Side-chain replacements in a minibinder against an outer membrane beta-barrel

The surface covered by the binder consisted of several neighbouring strands and their adjoining loops on an outer membrane protein beta-barrel domain-containing protein from Acidobacteriota. The binder was a helical minibinder of 70 residues. All structures and binding effects described here were computed, and none was measured.

Target sequence: MRKFIGLGLLLGMFAVSAFAQEMATAPKAEIFGGYQYTRFDGGTNANGWNGAVTGNLNNWFGIAGDFSGAYKSQNGVSFNNYTYTFGPVVSYRHNETFTPFAHFLAGGYRASASFSGVSGSTNGFAMMFGGGVDVKATRHVGVRAIQFDWLSLHSNGNSDNNNMRISTGLLLRY

Starting binder sequence: SEELIKALIDFIKKYPDDPNYQLAKDNLVGLPIGGKKYIKILEEGLKEGDFSSPEAKEDFEKILKIYKAQ

Backbone model:
Amino acid sequence: MRKFIGLGLLLGMFAVSAFAQEMATAPKAEIFGGYQYTRFDGGTNANGWNGAVTGNLNNWFGIAGDFSGAYKSQNGVSFNNYTYTFGPVVSYRHNETFTPFAHFLAGGYRASASFSGVSGSTNGFAMMFGGGVDVKATRHVGVRAIQFDWLSLHSNGNSDNNNMRISTGLLLRY
Amino acid sequence: SEELIKALIDFIKKYPDDPNYQLAKDNLVGLPIGGKKYIKILEEGLKEGDFSSPEAKEDFEKILKIYKAQ
Repeated sequence: MRKFIGLGLLLGMFAVSAFAQEMATAPKAEIFGGYQYTRFDGGTNANGWNGAVTGNLNNWFGIAGDFSGAYKSQNGVSFNNYTYTFGPVVSYRHNETFTPFAHFLAGGYRASASFSGVSGSTNGFAMMFGGGVDVKATRHVGVRAIQFDWLSLHSNGNSDNNNMRISTGLLLRY
Repeated sequence: SEELIKALIDFIKKYPDDPNYQLAKDNLVGLPIGGKKYIKILEEGLKEGDFSSPEAKEDFEKILKIYKAQ
């Protein structure tokens, strides 16, 4: 029994070392800017912009702030939804070119609508779970090929949990 | 909730001269994201009528259009 425990510890230490040596070095900071499309609970479709800033603490873990504006105009009616969320990001940097990632972010949102002198807005709590794949183009420029997010919005005792976002755009890496 | 929306609809129909009328409209309009599930309630509210003024009906019709444009 003691011999198997010692061997297991040595094998575990070797595996951690090999894993660490295989990962590419993370950039210290990343700035994302791009296009987003959101299907809100109930089937409402909106599109707009998505931006994010990530600070990587090591080769697999970072903290991000994510910001977005989603817009729809139809028949004189204007909608907008702004989100601002923050939290952890994990990235898998096994390949120098392709970087899968996942994040869990929480924060707030503001939604507004107007038509012909009638308007209203609401604020609430937002949670976002998702991920995507980043593709290196140059040392300092990448492409977020796709980001998919599940978005949960809470306000005034209501929860809207069937919101889905897709984003794509450019990365600046330092 | 469905009960809150029905209460707001009833308030808009009956009390357009109340100091809180604008607040009731703002609260109902502020729910449009994810609010497609309430369109049927609003349509039935319009069909039932009982608006205390033409202005209240016109405001309700504008609110319904906001919900339908989602």

Each variant was compared with the parent sequence, meaning the best design up to that point. Replacements always refer to binder positions.

G45A, in helix 3, rendered the binder more potent in predicted binding and was carried forward. The starting design could not be placed reliably on the target, and A45 made no consistent contact with it. Alanine favours helices more than glycine does, so the benefit may have come through the fold.

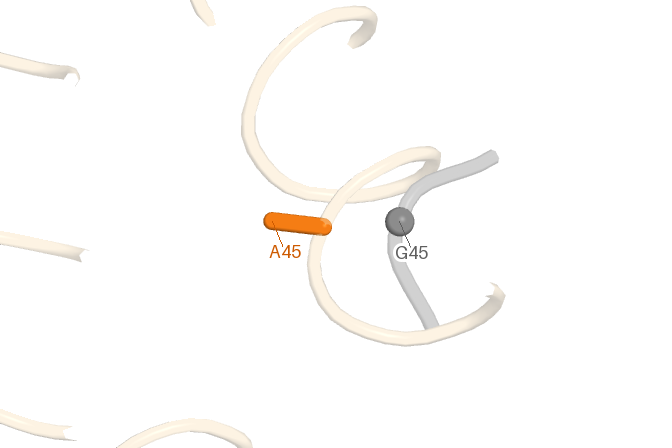
G45A, with the old side chain gray and the new one orange; target residues, blue in close-ups, are too distant to appear. Dashes in these pictures mark polar contacts in a single prediction; the text follows the consensus of the predictions, so the two can differ.

The binder was next modified through A69L, and its predicted affinity fell. In the C-terminal loop, A69 had rested against target V77 and F79. Leucine might have suited these hydrophobic neighbours, yet the variant had no dependable binding mode, and alanine stayed.

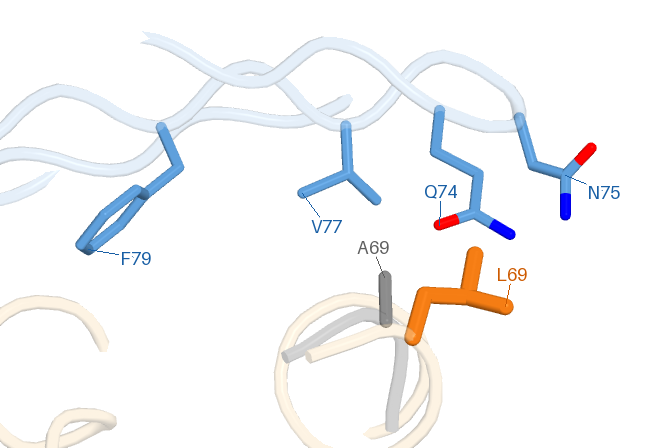
A69L beside target Q74, N75, V77 and F79.

In terms of predicted binding, V29D/G30N/I33H/K62N made the binder inferior to the parent sequence. In helix 2, V29 had lain against target A113, S119 and G120, while G30 and I33 grazed the barrel. K62, in helix 4, had met target F115 and V118 and hydrogen-bonded to the S116 backbone. No reliable complex remained, perhaps because polar groups suited these largely nonpolar contacts poorly.

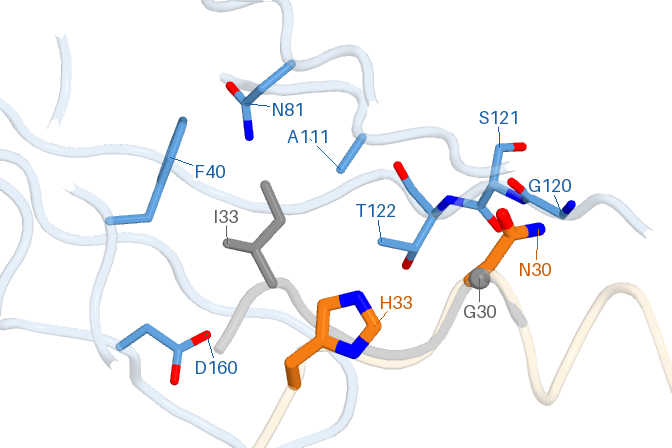
I33H and G30N, overlaid on the parent pose near target A111, G120, S121 and T122.

D26E/G34R left the modelled hold on the target tighter, and both helix 2 replacements were kept. E26 skimmed target S119 to S121, as D26 had. Where G34 had only brushed target D41 and D160, R34 formed a salt bridge with D160. That pairing was a plausible contributor, although it was not tested separately.

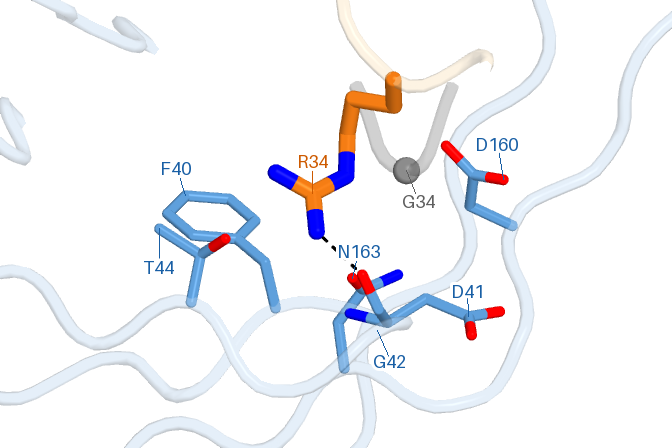
G34R near target D41, G42 and D160.

With N27D/P32Q/K36L/A69L swapped in, the design ended up a stronger predicted binder and became the parent sequence. Position 27 stayed off the interface, Q32 reached target F79 and A113 where proline had made no lasting contact, and L36 gave up a hydrogen bond to the target G42 backbone. L69 extended the alanine's contacts to target T44 and K72, while binder R34 gained hydrogen bonds to the backbone of target S155 and N158. Since A69L alone had been unfavourable, either its effect depended on context or its companions outweighed it.

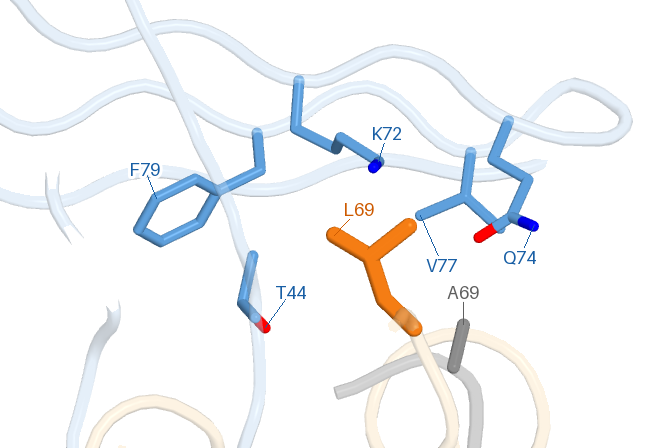
A69L among target T44, K72, Q74, V77 and F79.

When V29L/I33Y/Y38A/Q70I was applied, computed binding went down sharply. The binder sat differently: Y33 lost the isoleucine's contacts with target Y109 and A111, and residue 70 abandoned hydrogen bonds with target N45 and Q74 for the patch around A111 and S121. Bulkier side chains on helix 2 may have fitted poorly, but the four effects could not be separated.

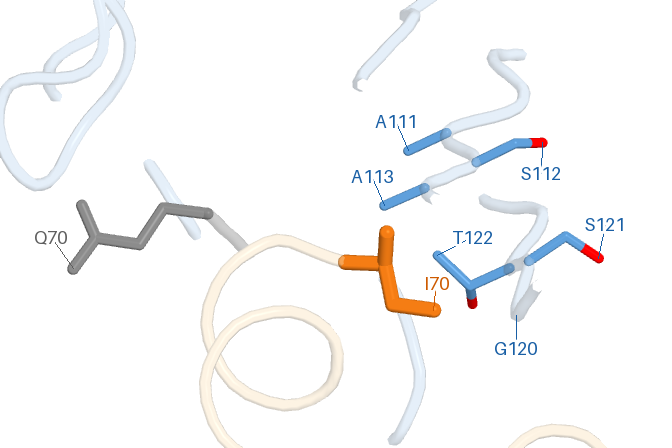
Q70I near target A111, S112, G120 and S121, with the parent overlaid on the variant.

S1Q/G30A/R34G rendered the binder less potent in the prediction. Q1 gained a hydrogen bond to the target N156 backbone and A30 met target S121. G34, however, exchanged the arginine's bonds to target S155 and N158 for a backbone bond with D41. The additions apparently did not make up for the losses.

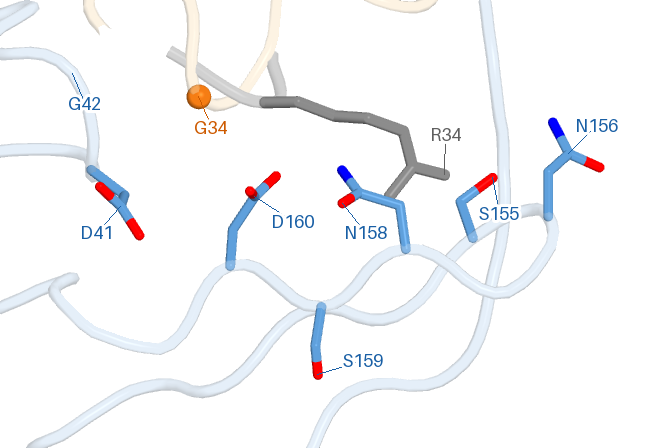
R34G near target D41, S155, N158 and D160.

Modification through R34G/G35A/E58K/L69K made predicted affinity fall steeply, leaving no credible placement. Binder G35 and E58 had made little or no contact. The likelier causes were removal of the arginine and the arrival of a charge where L69 had covered target V77 and F79.

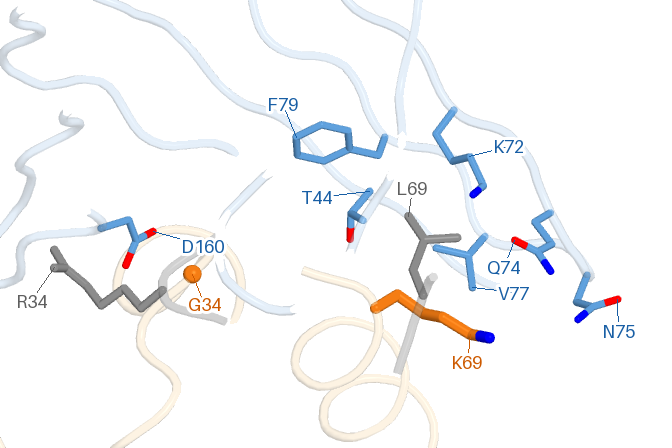
L69K and R34G with target K72, V77, F79 and D160.

For predicted binding, Q32F made the binder superior to the parent sequence and was retained. F32 kept the glutamine's contact with target A113 but not F79, and binder R34 lost its hydrogen bonds to the target backbone. Neighbouring binder I33, however, gained target S112, A113 and S121, suggesting that helix 2 had settled more snugly on the strands.

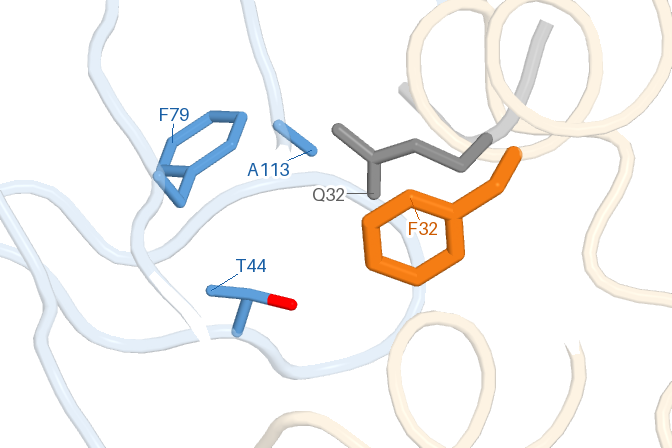
Q32F beside target T44, F79 and A113.

L31A/I41L/E58K left the computed hold tighter and was also adopted. None of these positions, in helices 2, 3 and 4 respectively, touched the target consistently before or after. Binder I66 gained target V118, while F32 lost target A113. The helices may have shifted, but direct contacts did not explain the gain.

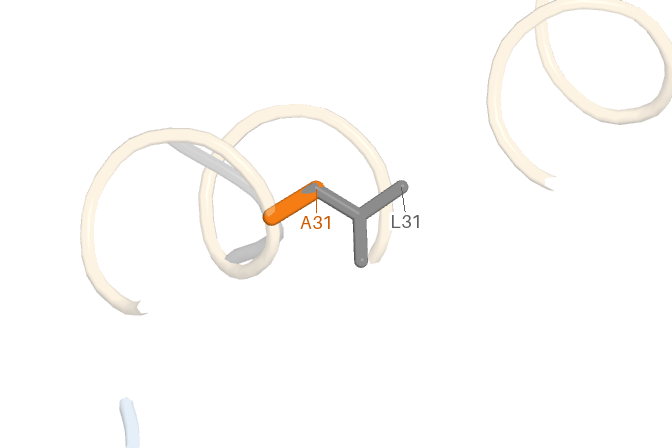
L31A, with no target residue close enough to be drawn.

Swapping in Q70L produced a far weaker predicted binder. The terminal glutamine had used its backbone to hydrogen-bond with target N45 and Q74. Leucine bonded to target K72 instead, and binder L69 lost contact with Q74. Because the lost bonds involved the main chain, the side chain probably mattered by positioning the terminus.

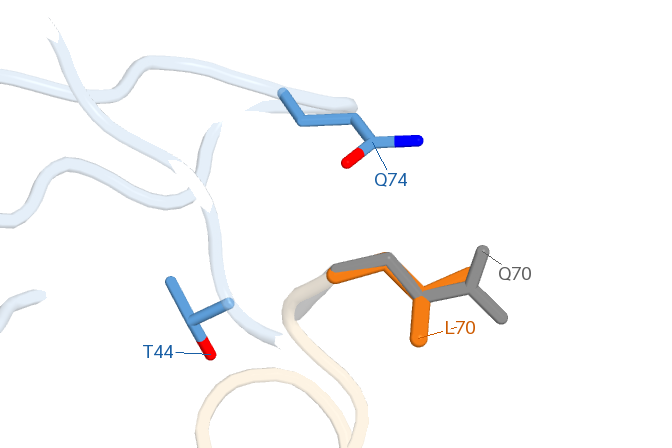
Q70L beside target T44 and Q74.

Once E26L/I33V was applied, expected binding went down markedly and the binder could no longer be placed with confidence. E26 had scarcely reached the target, whereas I33 had spanned target A111 to A113, S121 and T122. Valine, one carbon smaller, may have underfilled this patch, though a cost from E26L could not be excluded.

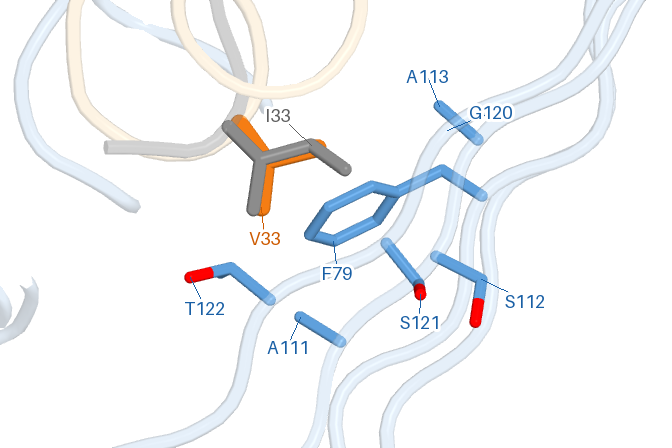
I33V, overlaid on the parent pose near target A111, A113, S121 and T122.

K65R/K68N/L69F/Q70E rendered the binder much less potent in the model. R65 still met target F115, N68 lost only a glancing contact, and F69 covered the same residues as leucine. E70 bonded to target T44 but lost the backbone pairing with N45, and binder K37 released target D41. The resemblance to Q70L suggested that the terminus contributed.

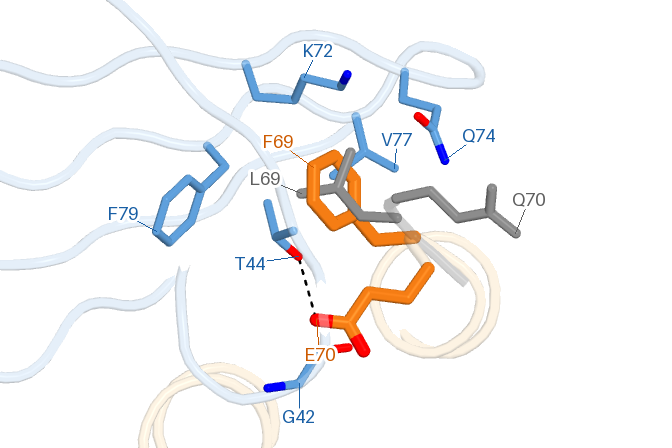
L69F and Q70E among target T44, K72, Q74, V77 and F79.

The binder was then modified through K65E/I66L in helix 4, and its predicted affinity fell heavily. K65 had lain against target N75 and F115, and I66 against S114, F115 and V118. No trustworthy complex emerged, which could have reflected the reversed charge, the altered branching or both.

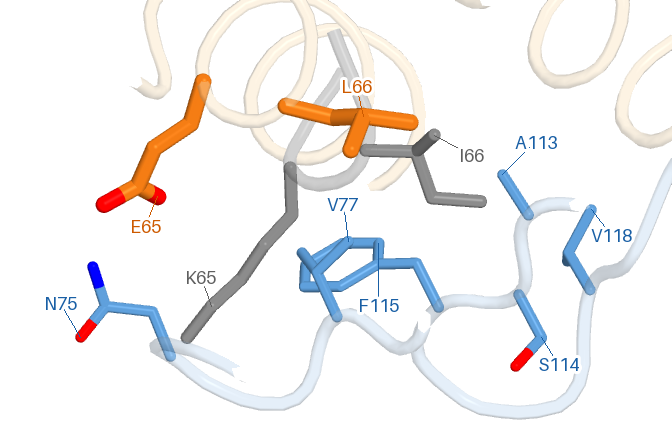
I66L and K65E near target N75, S114, F115 and V118.

In computed binding, R34G/L36K/K65E made the binder far inferior to the parent sequence. G34 lost the arginine's contacts with target T122 and S155, K36 traded target N158 for a hydrogen bond to G42, and E65 kept target F115 but lost N75. Binder I33 also slid from target S112, A113 and S121 toward F79, so displacement of helix 2 was a possible cause.

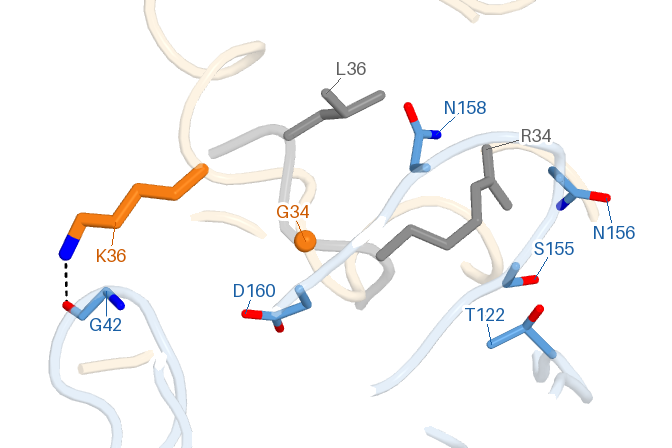
R34G and L36K near target G42, T122, S155 and N158.

E26S/I66L left the predicted hold much looser, with no well-defined binding mode. Binder E26 had only skirted target S119 and G120, whereas I66 had sat against F115 and V118. A second large loss involving I66L pointed to the shape of isoleucine, although that replacement was never made alone.

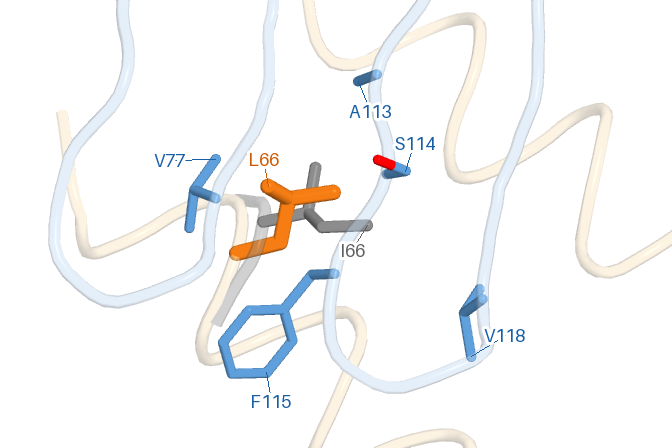
I66L beside target V77, S114, F115 and V118.

The best design was therefore the one completed by L31A/I41L/E58K, which carried D26E/N27D/L31A/P32F/G34R/K36L/I41L/G45A/E58K/A69L in all. It was predicted to bind far better than the starting design, with a confidently modelled interface.

Final binder sequence: SEELIKALIDFIKKYPDDPNYQLAKEDLVGAFIRGLKYIKLLEEALKEGDFSSPEAKKDFEKILKIYKLQ

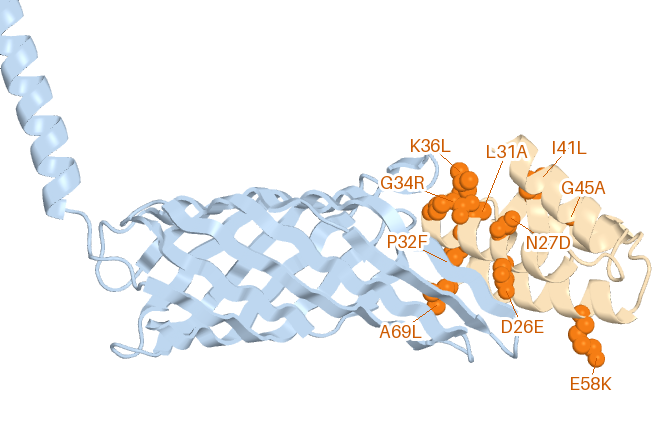
The final complex, with the target pale blue, the binder pale orange and side chains that differ from the start as orange spheres.

Taken together, the predictions favoured branched aliphatic side chains against the small residues of the target strands: binder V29 on A113, S119 and G120, and binder I33 on A111 to A113, S121 and T122. Beside them, binder R34 lay against target T122 and S155, L36 met target N158, and K37 bonded to the target D41 backbone. Helix 4 covered the region of target F115 and V118 with isoleucines at 63 and 66 and long lysine side chains at 62 and 65. At the terminus, the preferred arrangement had leucine at 69 over target V77 and F79, and glutamine at 70 with its backbone paired to target N45.

The clearest replacement to avoid was Q70L, which was costly by itself. The predictions also disfavoured variants that changed V29 or I33, returned position 34 to glycine, or introduced K65E, I66L or L69K, though these were seen only in combinations. Added hydrophobicity was thus no general remedy, while replacements away from the interface, such as G45A, could improve predicted binding without touching the target.